Substitutions in a minibinder designed against ADP-ribose pyrophosphatase

The target is ADP-ribose pyrophosphatase from Lactovum miscens.

Target sequence: MNFTERTVSSKEIFKGKIIEVKVDTVELPNGLGQQTRELVFHPGGISVLAITDEDKVILERQFRKPLEKMIYEVPAGKLEEGEYSNLENAVLRELEEETDYHASHLKKIHEFYVSPGISNEVNILFEARGLTKVQNAKPADIGELIEVIEMTFDEVQKLIAQGEIQDAKTLIALQYWELIRLRSK

Starting binder sequence: MTTEEKWAERNRLRKRLYKANTAEQYEAALASLEELIEAAKGHPEVSEAVADQRRRWAAQLERFKERNR

Predicted starting complex, target first:
Amino acid sequence: MNFTERTVSSKEIFKGKIIEVKVDTVELPNGLGQQTRELVFHPGGISVLAITDEDKVILERQFRKPLEKMIYEVPAGKLEEGEYSNLENAVLRELEEETDYHASHLKKIHEFYVSPGISNEVNILFEARGLTKVQNAKPADIGELIEVIEMTFDEVQKLIAQGEIQDAKTLIALQYWELIRLRSK
Amino acid sequence: MTTEEKWAERNRLRKRLYKANTAEQYEAALASLEELIEAAKGHPEVSEAVADQRRRWAAQLERFKERNR
Repeated sequence: MNFTERTVSSKEIFKGKIIEVKVDTVELPNGLGQQTRELVFHPGGISVLAITDEDKVILERQFRKPLEKMIYEVPAGKLEEGEYSNLENAVLRELEEETDYHASHLKKIHEFYVSPGISNEVNILFEARGLTKVQNAKPADIGELIEVIEMTFDEVQKLIAQGEIQDAKTLIALQYWELIRLRSK
Repeated sequence: MTTEEKWAERNRLRKRLYKANTAEQYEAALASLEELIEAAKGHPEVSEAVADQRRRWAAQLERFKERNR
């Protein structure tokens, strides 16, 4: 059975620095007629489960304007043009820029759609190990207003139990961390 | 070249490394870091930071080659 909705026409509503919004008119399958679809296009991003040699995860707190509050997240960032062919460099860039860590070992964990009902946004989650500080990485250059925090597994589990971790990619990363710890027993 | 100019050059080379997509691009940026290490001999803080960066990214070049074999 074919479920494809063929685009009949497409109207650009907004084209910004990061996202593009369109409204498509689509033909439903099996003669069911036409409907509109509100679509958000996003370049996608990477996220990083970064674990120190002391067995701590790196988390960030930052203000998220759509939520109007601070939220805990793993290091993450939007993919830039040219980075799709070398995702590990995108991971290193974001990790170094946000946390001043360099990782000697990277492993892709998951690739997932964030909200497929309206958006094509993809997130690609990596595990990072072998973390060392980059010399002379000083925040005096510029402020992203990000609080960087290193937490033990138990501290993170307490936050999860309290409902304090509300970011999807971060929950996925932290649950993956729990899973690999259980499997390595 | 002033100390500030040396740090600016190091930062430009770091950005080139982030954008590398071929072994040749990695190698060119690493060679430029090596030249900067020599140019910064009178400034150990800069020279040591650039040498550390070159070492880390030489290892990343090896990972890139293995991933793209």

Every structure and outcome described here is a computational prediction, not a measurement.

Trial 1. Three substitutions enter the binder's third helix: E to S at position 48, A to L at 49 and R to P at 56. The result is a large predicted loss, with no reliable placement on the target. R56 originally rests against the target's H102 and V134, while A49 only grazes Q135. Proline lacks the backbone hydrogen that a helix needs, making it a plausible cause, though it is not tested alone.

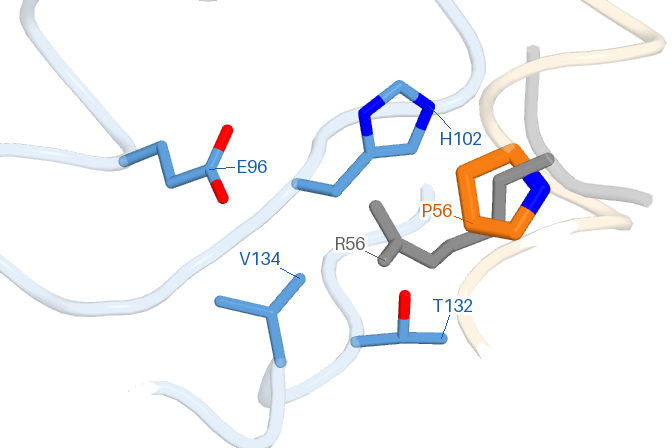
R to P at binder position 56 near target E96, H102, T132 and V134, with the old side chain gray, the new one orange and target residues blue. The close-ups each come from a single predicted structure, whose polar contacts are dashed; the discussion ignores those that don't recur across predictions.

Trial 2. R to K at position 10 in the first helix, A to P at 20 in the following loop and R to F at 56 are combined. Predicted binding is much weaker, and the complex is uncertain. In the starting design, R10 hydrogen-bonds to the backbone of target Q135, and the backbone of A20 bonds to target N86 and N89. Proline could disrupt that arrangement, but the three effects cannot be separated.

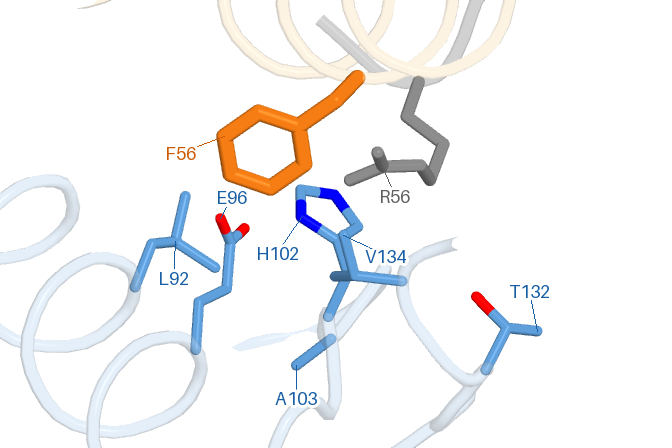
R to F at binder position 56, overlaid on the earlier pose, with target L92, E96, H102, A103, T132 and V134.

Trial 3. D to P at position 52, in the third helix, comes out far behind in the prediction. D52 has no lasting contact with the target, yet the variant finds no dependable binding position. Proline probably distorts the helix that presents the binder's R56, W57 and Q60 to the target.

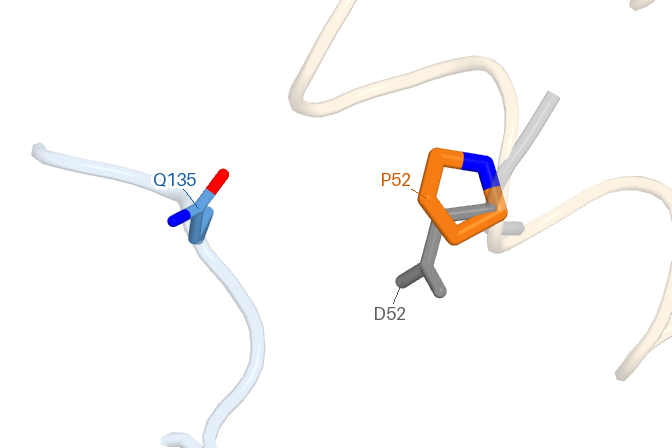
D to P at binder position 52, with target Q135.

Trial 4. Q to Y at position 53, also in the third helix, gives a predicted gain. Glutamine makes no consistent contact, whereas tyrosine lies against target E96 and V134 and hydrogen-bonds to E96. A ring with a polar tip appears well suited to this pairing of acidic and nonpolar neighbors. Binder R10, R56 and Q60 also gain hydrogen bonds, while R63 loses one. This variant becomes the working design.

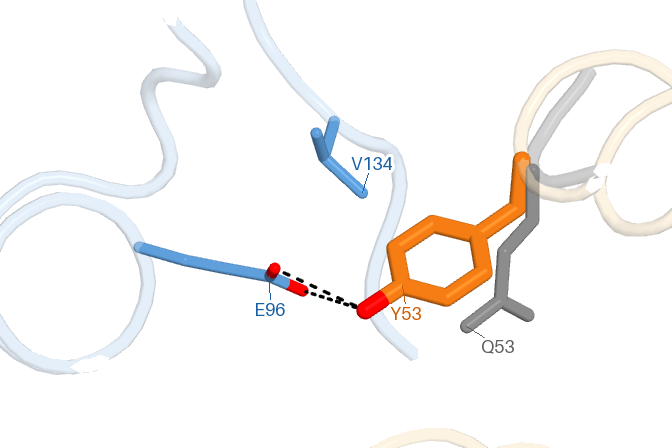
Q to Y at binder position 53, with target E96 and V134.

Trial 5. The next variant carries A to L at loop position 20, with E to R at 45 and R to V at 67 in the third helix. It is strongly disfavored by the calculation, which cannot place it with confidence. In the working design, R67 hydrogen-bonds to target N86 and forms a salt bridge with E88, and valine can do neither. Changes to the loop, or to the charge near target Q135, may also contribute.

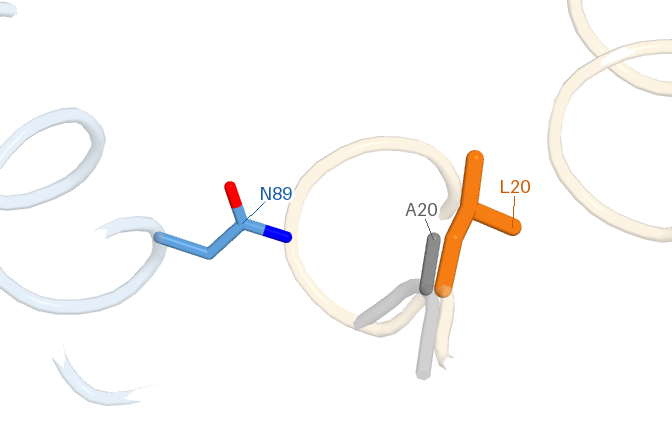
A to L at binder position 20, with target N89.

Trial 6. With R to Y at position 10 and N to K at 11 in the first helix, plus R to L at 56, the design is expected to be a stronger binder. Y10 gives up arginine's hydrogen bonds to target Q135 and N136, and K11 makes no regular contact. L56 still leans on target H102 but loses the contacts with T132, K133 and V134. Meanwhile, binder W57 settles against target E96. Closer nonpolar contact may offset the lost hydrogen bonds, although no single substitution can be credited. All three join the working design.

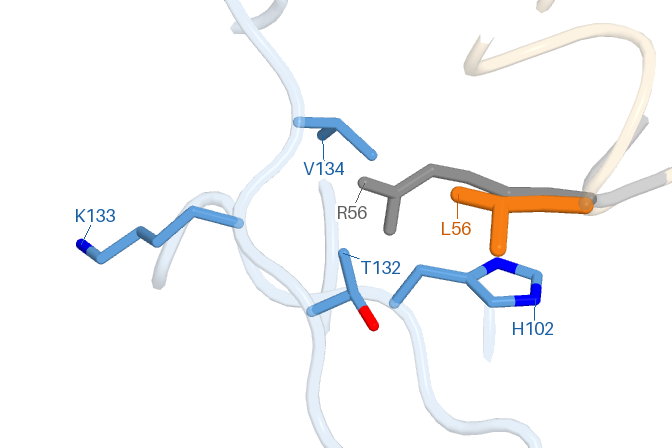
R to L at binder position 56, with target H102, T132, K133 and V134.

Trial 7. R to L at position 16, in the first helix, leaves predicted binding essentially unchanged. Neither side chain engages the target, which probably explains why the charge is dispensable. The working design keeps R16.

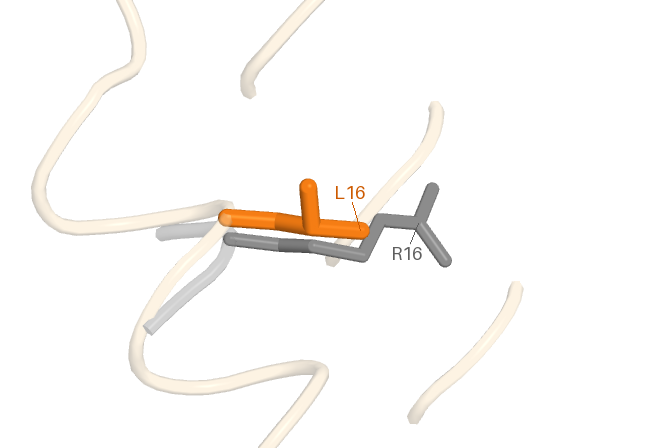
R to L at binder position 16, with no target residue close enough to draw.

Trial 8. For A to T at position 28, in the second helix, the prediction is about level. Both residues stay clear of the target, and the slightly larger, polar side chain seems to be tolerated. It is not carried forward.

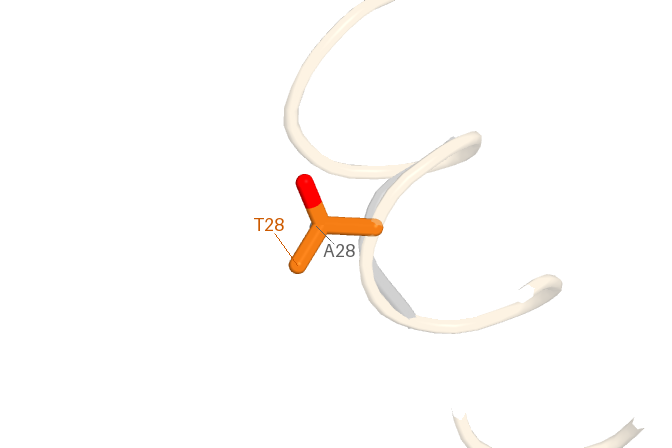
A to T at binder position 28, with no target residue within drawing range.

Trial 9. The third helix receives Y to E at position 53, Q to E at 60 and R to Y at 67. A large predicted loss follows, and no convincing complex emerges. The original residues meet target E96 and V134, L92, and N86 and E88, respectively. Adding two acids and removing a base plausibly sets the binder against this acidic surface, though the share of each substitution is unknown.

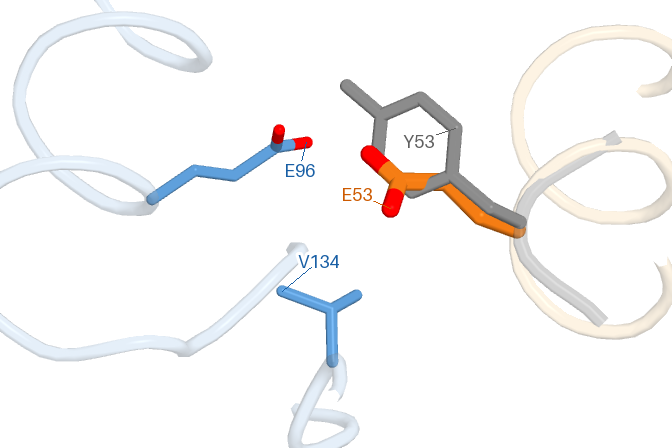
Y to E at binder position 53, superimposed on the earlier pose, with target E96 and V134.

Trial 10. R to Y at position 63, late in the third helix, makes predicted binding far weaker. Arginine lies along S104 in a target strand and hydrogen-bonds to its backbone, while tyrosine only brushes E88 and L106. Binder Y18, W57 and F64 also lose contact with target E97, E96 and N86, respectively. A long, flexible hydrogen-bond donor seems to fit here better than a rigid ring.

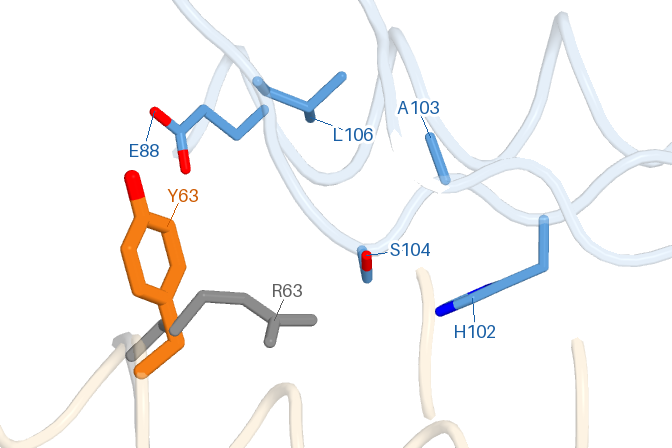
R to Y at binder position 63, with target E88, H102, A103, S104 and L106.

Trial 11. L to A at position 61, in the same helix, is heavily disfavored by the calculation. Neither residue has a persistent target contact, but binder W57 no longer rests on target E96. Leucine may support the binder's own fold and so help position W57. The contacts alone do not explain so large an effect.

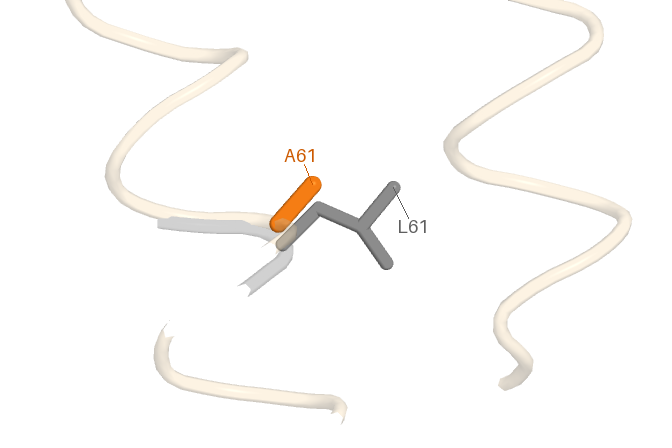
L to A at binder position 61, with no target residue near enough to show.

Trial 12. With R to H at position 14, in the first helix, the design is expected to be a much weaker binder. R14 forms a salt bridge with target E96, whereas histidine makes only glancing contact with E96, V134 and N136. Binder W57 again draws away from E96. Shorter and mostly uncharged, histidine apparently lacks the reach and charge that this site calls for.

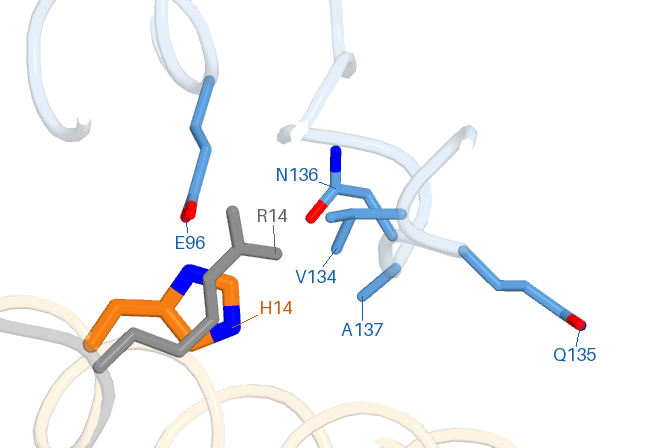
R to H at binder position 14, with target E96, V134, Q135, N136 and A137.

Trial 13. A to L at position 20, now on its own, comes out far behind in the prediction. Its backbone hydrogen bonds to target N86 and N89 survive, but binder Y18 loses its backbone bond to N89, and W57 loses its hold on E96. New contacts from binder Q60 to target H102 and A103 do not compensate. The bulkier side chain may shift how the binder sits, which could also have contributed in trial 5.

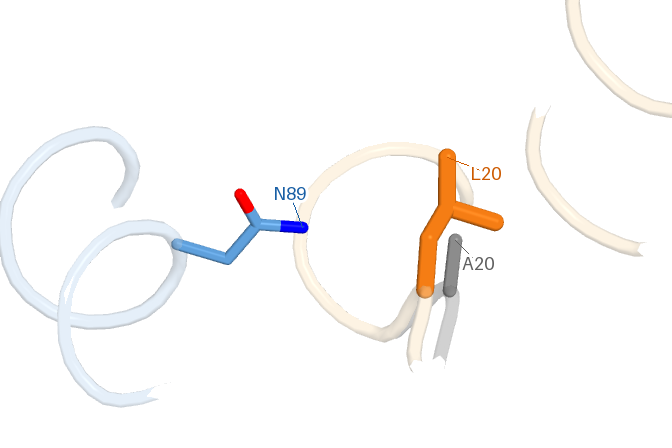
A to L at binder position 20, beside target N89.

Trial 14. L to Q at position 17 in the first helix accompanies W to H at 57 and F to L at 64 in the third. Predicted binding is much weaker, and the binder's placement is unresolved. In the working design, W57 spans target N89, L92, E96 and H102, F64 rests on N86, and the L17 backbone bonds to N89. Histidine probably cannot cover the same area as tryptophan, but the other substitutions may matter too.

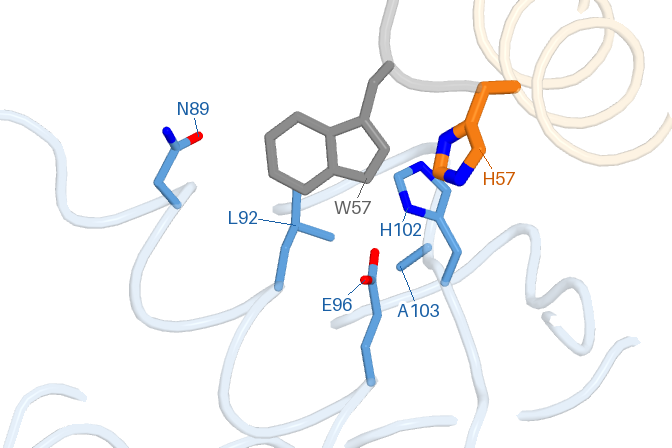
W to H at binder position 57, overlaid on the earlier pose, with target N89, L92, E96, H102 and A103.

Trial 15. Y to R at position 10, Y to E at 53 and R to K at 67 together produce a large predicted loss. R10 recovers its hydrogen bond to target Q135, and K67 keeps the salt bridge to E88 but loses the bond to N86. E53 puts a negative charge beside target E96, which loses its salt bridge to binder R14 and its hydrogen bond to W57. Repulsion is a likely contributor, consistent with trial 9, although E53 is never tested alone.

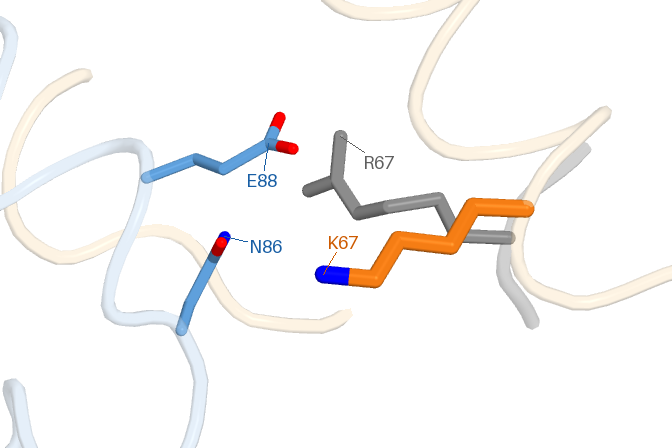
R to K at binder position 67, with target N86 and E88.

Trial 16. The combination of Y to M at position 10, E to N at 45 and L to I at 56 is strongly disfavored by the calculation, which yields no trustworthy arrangement. Of the original residues, only L56 has a firm contact, with target H102. Isoleucine branches closer to the backbone and may fit less well there, but the contacts do not establish a cause.

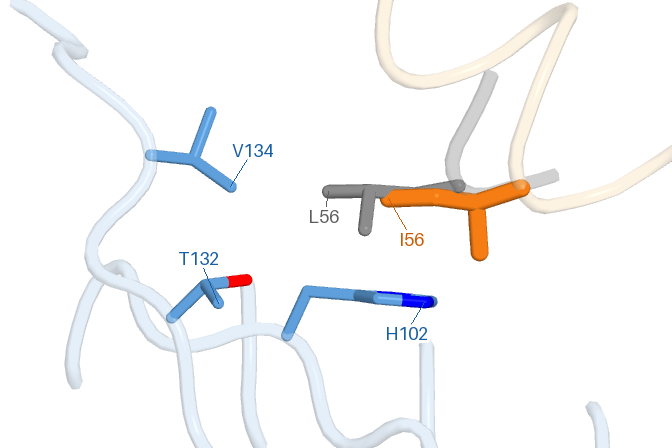
L to I at binder position 56, with target H102, T132 and V134.

Trial 17. H to D at position 43, in the loop before the third helix, joins E to Q at 48 and A to I at 51 within that helix. The variant comes out ahead in the prediction. None of these positions contacts the target consistently, before or after. Instead, binder W7 and Y10 settle against target K138 and A137, and K11 gains a salt bridge to D141. The effect is presumably indirect, perhaps through an adjustment of the binder's helices. All three substitutions enter the working design.

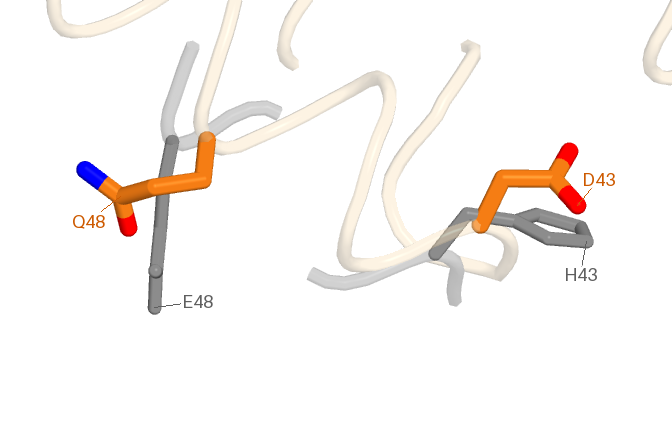
H to D at binder position 43 and E to Q at 48, with no target residue close enough to draw.

The design from trial 17 is the best overall, combining the substitutions of trials 4, 6 and 17. Its interface is modelled with confidence, and its predicted binding is far stronger than that of the starting design.

Final binder sequence: MTTEEKWAEYKRLRKRLYKANTAEQYEAALASLEELIEAAKGDPEVSQAVIDYRRLWAAQLERFKERNR

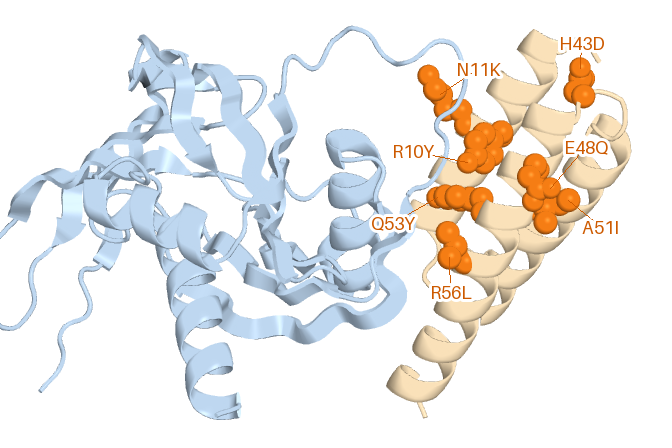
The whole final complex, with the target pale blue, the binder pale orange and side chains that differ from the start shown as orange spheres.

The predictions favor a binder that surrounds target E96 with complementary side chains: a long cation at position 14 and hydrogen-bonding aromatics at 18, 53 and 57. Tryptophan at 57 also covers target L92 and H102, with leucine at 56 beside it. A small residue at 20 suits the loop that bonds to target N86 and N89. Arginine at 63 reaches the backbone of target S104, and arginine at 67 engages both N86 and E88. Along the target loop from Q135 to D141, the favored design places aromatics at 7 and 10 and lysine at 11.

The calculations argue against proline in the third helix, added bulk at 20, histidine at 14, tyrosine at 63 and, less directly, an acid facing E96. Among positions that make no target contact, 16 and 28 tolerate the changes tried, but the predictions favor keeping leucine at 61, probably because it supports the residues that do.